Biochemist: The target is phosphopantetheine adenylyltransferase from Hexamita inflata.

Target sequence: MSFQTVIFGGTFDRIHDGHRLMFQKAVDLVQNNGTIIIGLTGQALLENKAHKDKILSYEQRLLNVTNELRQLTNKQFELTFDEINTKDGSATINEYENGALIVSEETLKGGEHINEVRTQKGLKTLFLAVVGLVKSPNGDKLSSTQIREKE

Starting minibinder: MRTTVYTLPPDPDDPEAELTLVRHGKPADDPDPDAGVWVLVAQRGDDVTRTEVTLAEARALLAAR

This is the structural model for those sequences.
């Protein structure tokens, strides 16, 4: 199954294997000549994060995601980043005839909420594609905060 | 803001540089689909160089892919 538009979001300050599962799913699901839209966390939402002085700039995070995606596929697709400065993001605004939203098990309820809002607005729902979590060797789930702390 | 990103092939004269062409936003009512601020980004490890380019330069870079 492939989609004209594939959407996912995140901060991507420290890219780990869980993020790479999401990236691989996105390039697998996008049609050739389709679009990947990434909701990338803006600085306004990061002001209260632990170790905020170690968070990469928006541009650096954008470039890092771009470089990860370019290594995974030879498909041609448009790559677009939407800066996210509110908790609702932008996935509830535009019509997508054939769209997918990639979520993790932890963010699945957020994806379901997006589809509820889309339905309330008369928009077609997105196909929810769920990817699994990656855990550290000691059983804890990985996060960008934990990675920054080890640096 | 919406940013569109285009991967460019390496420059033969500087193959270690990873080249990315970036288009930052456009006014909502501009009829030109290529409107916006165009920036050529060159990365060499941790070094990042940013050069604003004209639309004509951006089109030339894309055509050369």
């Amino acid at each position: 199954m492939s989609f004209q538009t594939v959407i996912f979001g995140g901060t991507f300050d420290r890219i780990h294997d869980g993020h790479r599962l999401m990236f691989q799913k996105a390039v697998d699901l996008v049609q050739n000549n389709g679009t990947i839209i990434i909701g990338l966390t803006g600085q306004a939402l990061l002001e209260n994060k632990a170790h905020k002085d170690k968070i990469l700039s928006y541009e650096q995070r954008l470039l890092n995601v771009t470089n990860e995606l370019r290594q995974l596929t030879n498909k041609q697709f448009e790559l677009t980043f939407d800066e996210i400065n509110t908790k609702d993001g932008s996935a509830t605004i535009n019509e997508y005839e054939n769209g997918a939203l990639i979520v993790s098990e932890e963010t699945l309820k957020g994806g379901e909420h997006i589809n509820e809002v889309r339905t309330q607005k008369g928009l077609k729902t997105l196909f929810l594609a769920v990817v699994g979590l990656v855990k550290s060797p000691n059983g804890d789930k990985l996060s960008s905060t934990q990675i920054r702390e080890k640096e | 803001m919406r940013t569109t990103v285009y991967t460019l092939p390496p420059d033969p004269d500087d193959p270690e540089a990873e080249l990315t062409l970036v288009r930052h936003g456009k006014p909502a009512d501009d009829p030109d689909p290529d409107a916006g601020v165009w920036v050529l980004v060159a990365q060499r490890g941790d070094d990042v160089t940013r050069t604003e380019v004209t639309l004509a330069e951006a089109r030339a870079l894309l055509a050369a892919r």

Structural biologist: All structures and binding effects here come from computation rather than measurement.

Biochemist: Are the binder substitutions T20→W and V48→S likely to harm binding?

Structural biologist: Yes, likely very harmful. In a binder loop, W20 keeps threonine's contact with target L63 and reaches N67, but binder Q43 comes off L63, perhaps crowded by the ring. S48 loses valine's faint touch on target Q60.

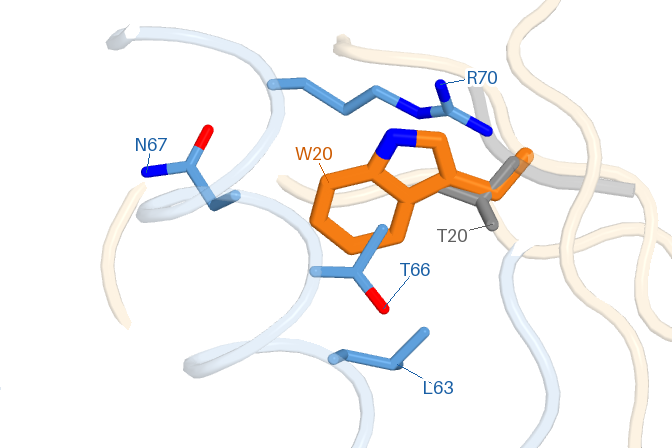
T20→W beside target L63 and N67, with the old side chain gray, the new orange and target residues blue. In every panel, a dashed line is a polar contact in that particular model; the text follows the consensus of the predictions, so the two can differ.

Biochemist: If the binder carried Q43→N and R50→E, would binding get stronger?

Structural biologist: No, it is predicted to weaken greatly. The shorter N43 loses packing against target L63 and a hydrogen bond to N67. Reversing the charge at binder position 50 removes a salt bridge to target E59.

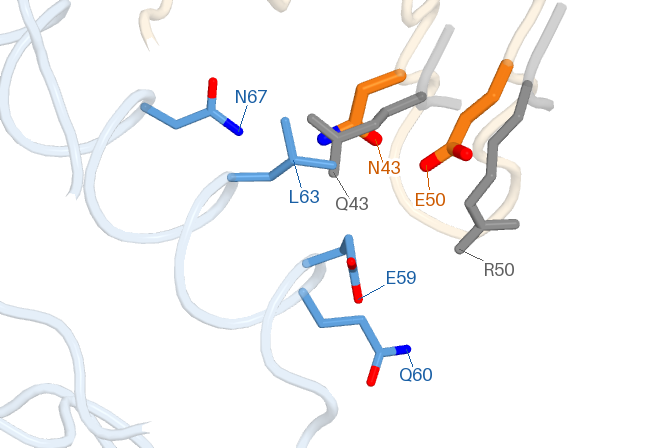
Q43→N and R50→E with target E59, L63 and N67.

Biochemist: Do T4→G and V41→T make the binder stick better?

Structural biologist: No, predicted binding is far worse. The original strand residues rest against target E78 and L63, respectively. Glycine may loosen the first strand, but this mutant cannot be placed reliably, so its contacts are unknown.

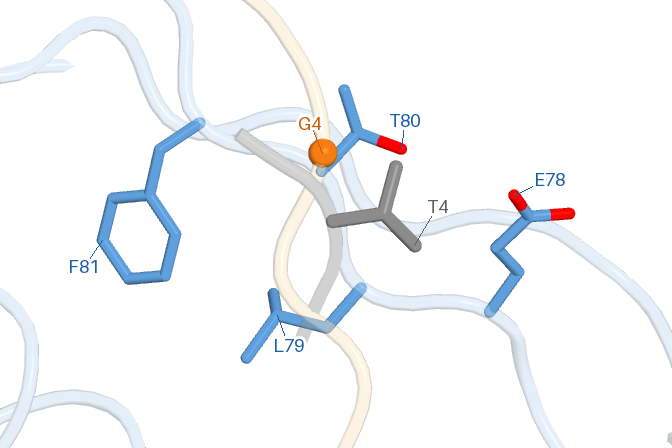
T4→G with target E78, L79 and T80.

Biochemist: Are V5→S and T7→Y likely to be harmful?

Structural biologist: Yes, likely harmful. S5 keeps the backbone pairing with target L79 and hydrogen-bonds to T66, but gives up valine's packing against L62, T66 and F81, a plausible cost. Y7 lies against target R70, as threonine does.

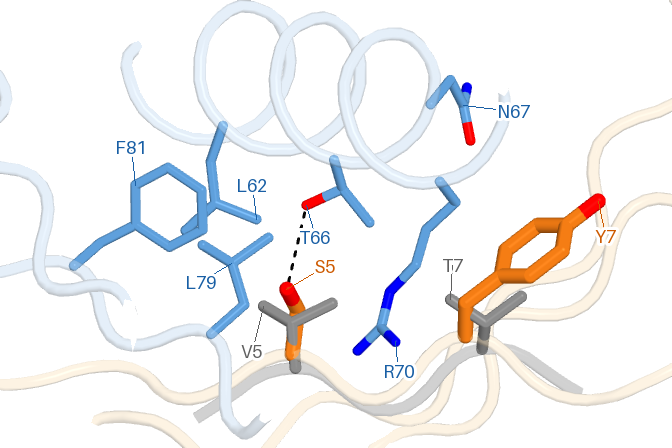
V5→S and T7→Y with target L62, T66, R70 and F81.

Biochemist: Would R2→L with R50→A strengthen binding?

Structural biologist: No, it is expected to weaken sharply. L2 still touches target T80 and D82, but the salt bridges to target D82 and E59 both disappear, suggesting that these acids favor positive partners.

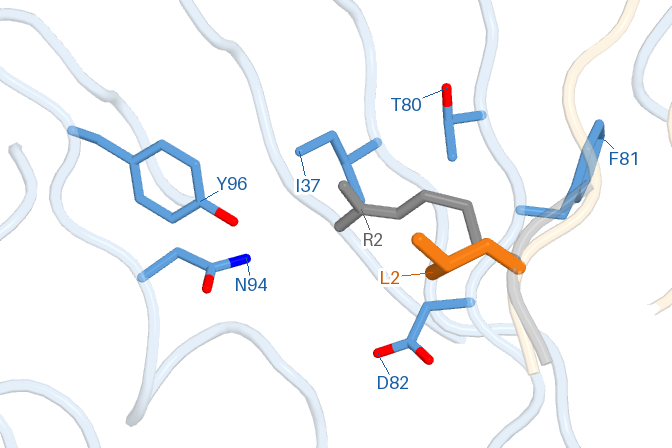
R2→L with target T80 and D82.

Biochemist: In your view, do E18→R and R23→Y improve the grip?

Structural biologist: Yes, predicted binding improves, making this mutant the current lead. Where E18 only grazes target N67 and R70, R18 settles against both despite R70's like charge. Binder L19 gains a backbone hydrogen bond to target R70. Binder position 23 has no stable contact either way, though it may contribute.

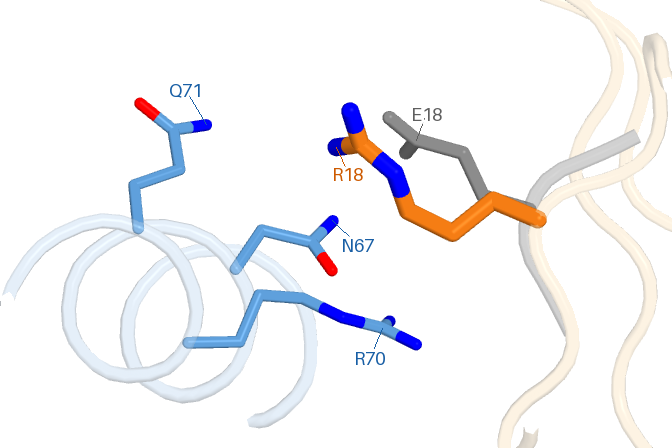
E18→R with target N67, R70 and Q71.

Biochemist: Is adding M1→Q and T3→I likely to hurt?

Structural biologist: No, likely neutral, so the current lead stays. The backbone hydrogen bonds to target E83 and F81 need no particular side chain and persist, as does binder position 3's contact with target L62.

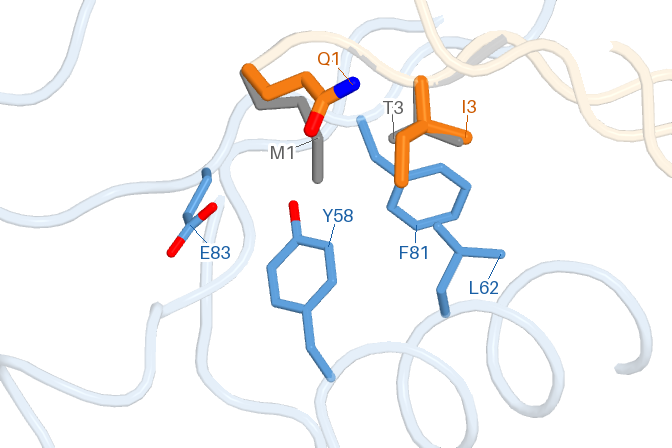
M1→Q and T3→I with target L62, F81 and E83.

Biochemist: With T4→S, T7→E and R18→W, would binding get stronger?

Structural biologist: No, modelled binding is much weaker. E7 gains a salt bridge to target R70, but S4 leaves target E78, and W18 trades target N67 and R70 for Q71. Binder V5 and T20 also come off target L62 and L63.

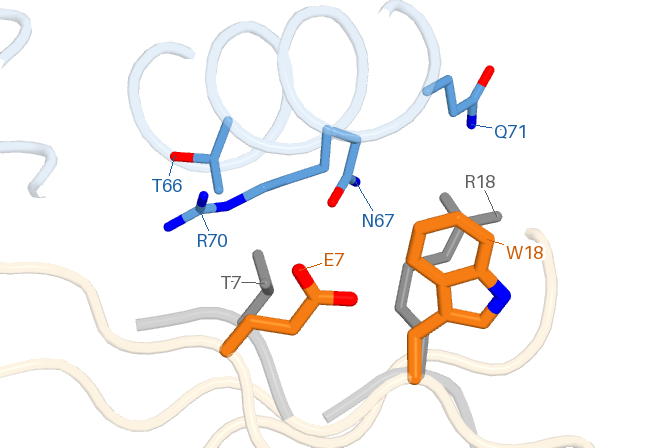
T7→E and R18→W with target N67, R70 and Q71.

Biochemist: Do R2→K and L8→R help the binder stick?

Structural biologist: No, predicted binding is far worse. In the current lead, R2 pairs with target D82 and L8 skims target R70. R8 might repel that arginine, but the mutant's placement is too uncertain to tell.

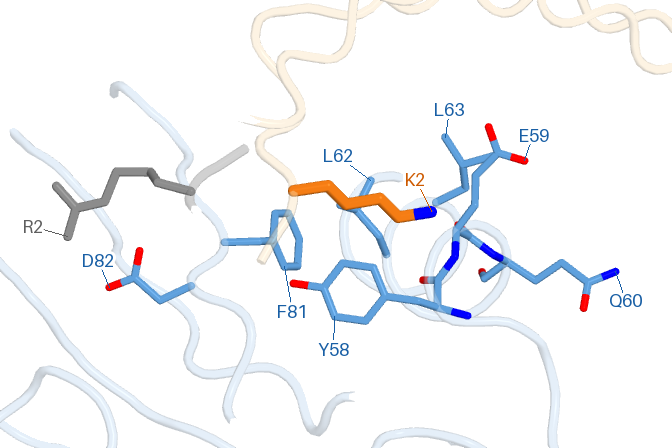
R2→K, overlaid on the earlier design's pose, with target residues including F81 and D82.

Biochemist: Are R2→Y and R18→S likely to damage binding?

Structural biologist: Yes, likely severely. No trustworthy bound arrangement emerges. Still, tyrosine cannot replace the salt bridge to target D82, and serine may be too short for target N67 and R70.

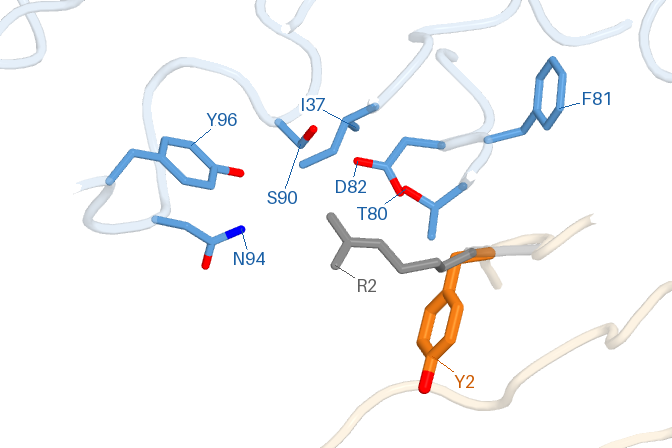
R2→Y, overlaid on the earlier design's pose, with target T80 and D82.

Biochemist: Would R18→D, L19→F and Y23→R tighten binding?

Structural biologist: No, it is predicted to weaken. D18 lets go of target N67 and R70, and F19 merely brushes R70, without the backbone hydrogen bond. Binder position 23 still has no lasting contact.

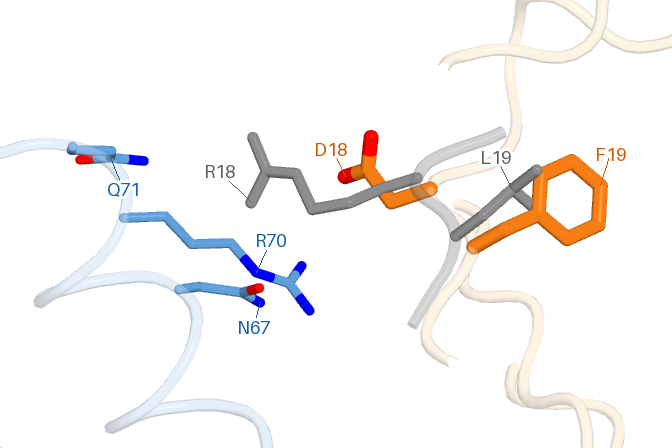
R18→D and L19→F with target N67 and R70.

Biochemist: Do R18→L and T20→P give a better hold?

Structural biologist: No, computed binding is much worse. L18 retains target N67 but loses R70, while P20 only grazes target L63. Hydrogen bonds to target R70 from binder positions 19 and 20 vanish, although binder T7 gains one.

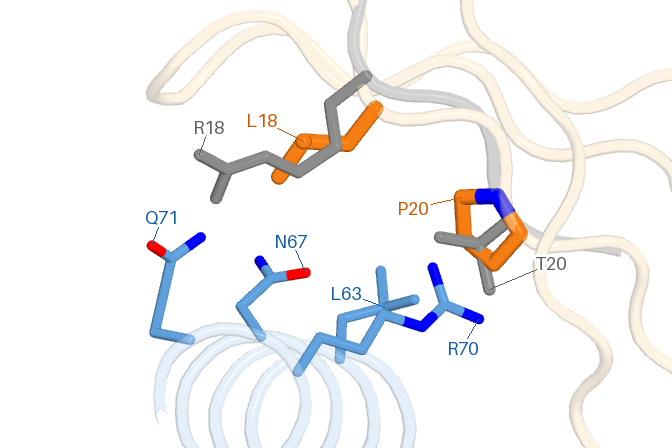
R18→L and T20→P with target L63, N67 and R70.

Biochemist: Are G25→I and P31→A likely to be harmful?

Structural biologist: No, likely beneficial, and this becomes the current lead. Neither site, in the binder's second strand and a loop, steadily touches the target before or after. Binder V5 loses target L62, and binder L19 its bond to target R70, so contacts don't explain the gain.

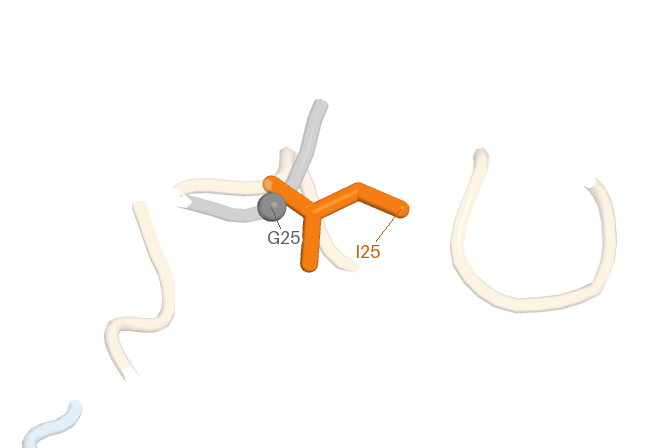
G25→I, with no target residue near enough to draw.

Biochemist: If it carried T20→P, V22→L and A42→R, would binding strengthen?

Structural biologist: Yes, it is predicted to, and all three join the current lead. None holds the target directly, and P20 gives up target L63. Instead, binder L21 and Y23 now meet target T66 and L62, and binder V5 gains a backbone hydrogen bond to target R70. Binder V5, T7 and V41 stop packing against target T66, R70 and L63, respectively. The sheet may sit differently, and proline's effect seems to depend on context.

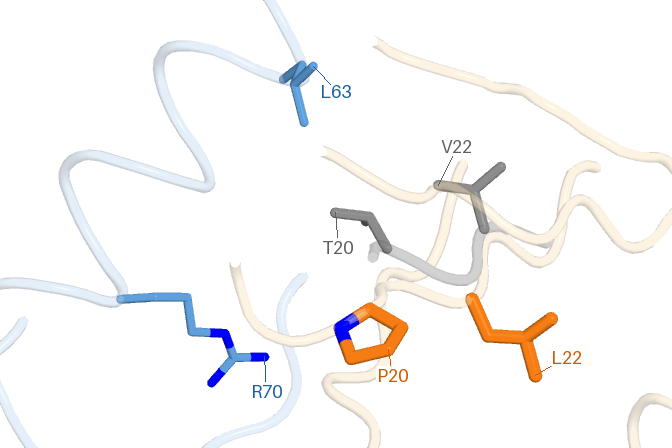
T20→P and V22→L with target L63 and R70.

Biochemist: Do R2→K and Q43→M make it stick better?

Structural biologist: No, predicted binding worsens. K2 touches target T80 but, though positive, loses the salt bridge to D82. M43 keeps target L63 without the hydrogen bond to N67. Binder V5's bond to target R70 also goes.

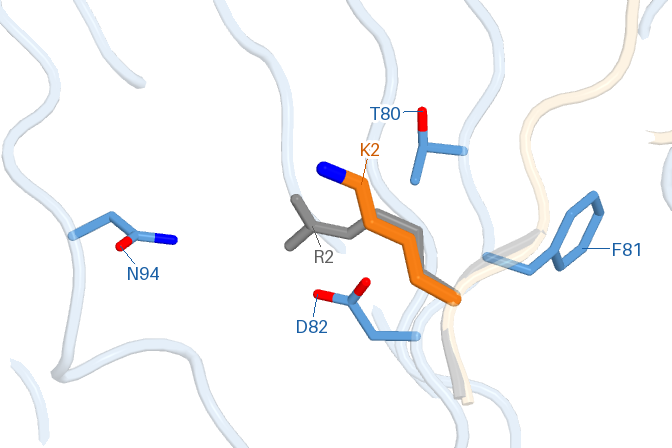
R2→K with target T80 and D82.

Biochemist: Are T3→V, R18→Y and Q43→M likely to hurt?

Structural biologist: Yes, likely a great deal. V3 preserves threonine's contacts, but Y18 and M43 both lose target N67, and binder V5 loses target R70. New contacts from binder M1 and Y23 to target Y58 and E59 apparently cannot compensate.

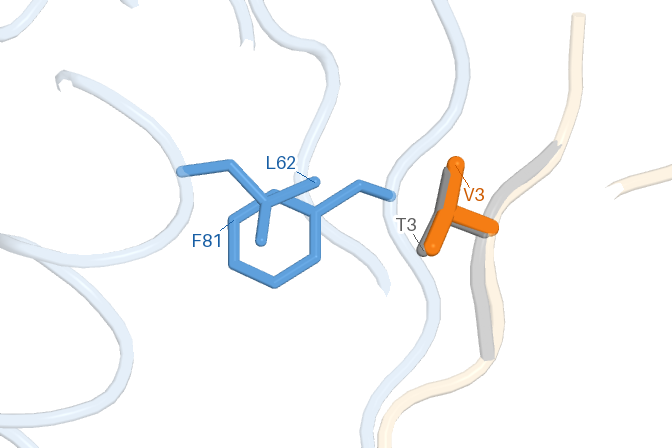
T3→V with target L62 and F81.

Biochemist: Would T4→V with Q43→L make binding stronger?

Structural biologist: No, it is expected to weaken. Packing against target E78 and L63 survives, but leucine's side chain cannot hydrogen-bond to target N67. Binder L19 gains contact with target N67 and R70, while binder V5, T7 and R18 lose their links to that pair.

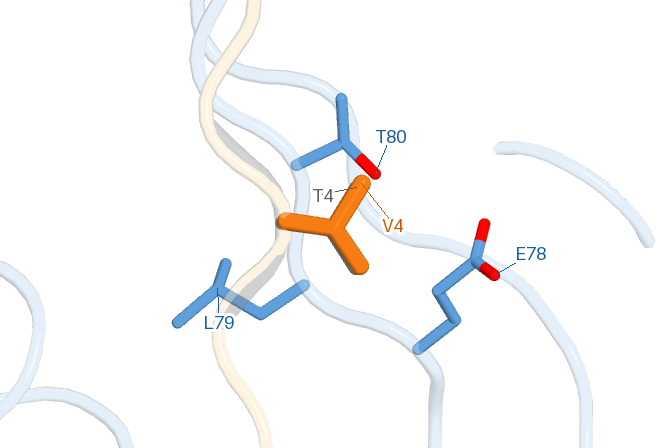
T4→V with target E78, L79 and T80.

Biochemist: What is your view of Q43→V with V48→W: does it stick better?

Structural biologist: No, modelled binding is worse. W48 keeps target L63, reaches E59 and hydrogen-bonds to Q60. Yet V43 retains only target L63, and binder R18 and V5 again lose target N67 and R70, which may outweigh the additions.

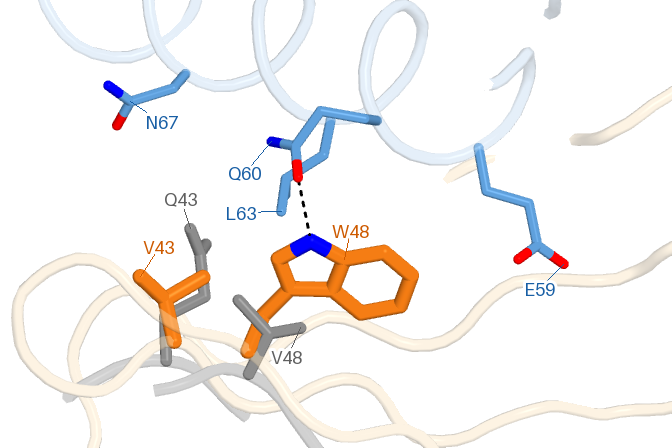
Q43→V and V48→W with target E59, Q60, L63 and N67.

Biochemist: Which design comes out best overall?

Structural biologist: The current lead, carrying E18→R, T20→P, V22→L, R23→Y, G25→I, P31→A and A42→R. It is predicted to bind far better than the start, with a confidently modelled interface.

Its sequence: MRTTVYTLPPDPDDPEARLPLLYHIKPADDADPDAGVWVLVRQRGDDVTRTEVTLAEARALLAAR

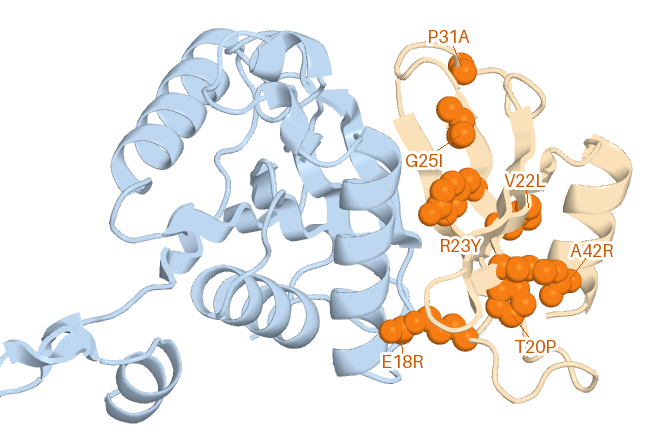
The final complex, with the target pale blue, the binder pale orange and side chains changed from the start as orange spheres.

Biochemist: So what does this target want from a binder?

Structural biologist: The predictions favor backbone pairing from binder positions 1, 3 and 5 to target E83, F81 and L79. Positions 1 and 3 tolerate some change. Along that binder strand, they favor arginine at 2 for target D82, threonine at 4 for E78, nonpolar valine at 5 for L79 and F81, and threonine at 7 to hydrogen-bond with R70.

Against the target helix, they favor binder Q43, which both covers target L63 and hydrogen-bonds to N67, with the long binder R18 also against N67. Binder L21, Y23 and V48 supply hydrophobic packing on target T66, L62 and L63. Substitutions outside the interface can help too, perhaps by positioning the sheet.

They argue against replacing binder R2, R18 or Q43, or shrinking T4 or V5. Every such mutant fares worse, though each carries several substitutions, so individual blame is uncertain. Added bulk or a new salt bridge does not appear to repay the loss of those contacts.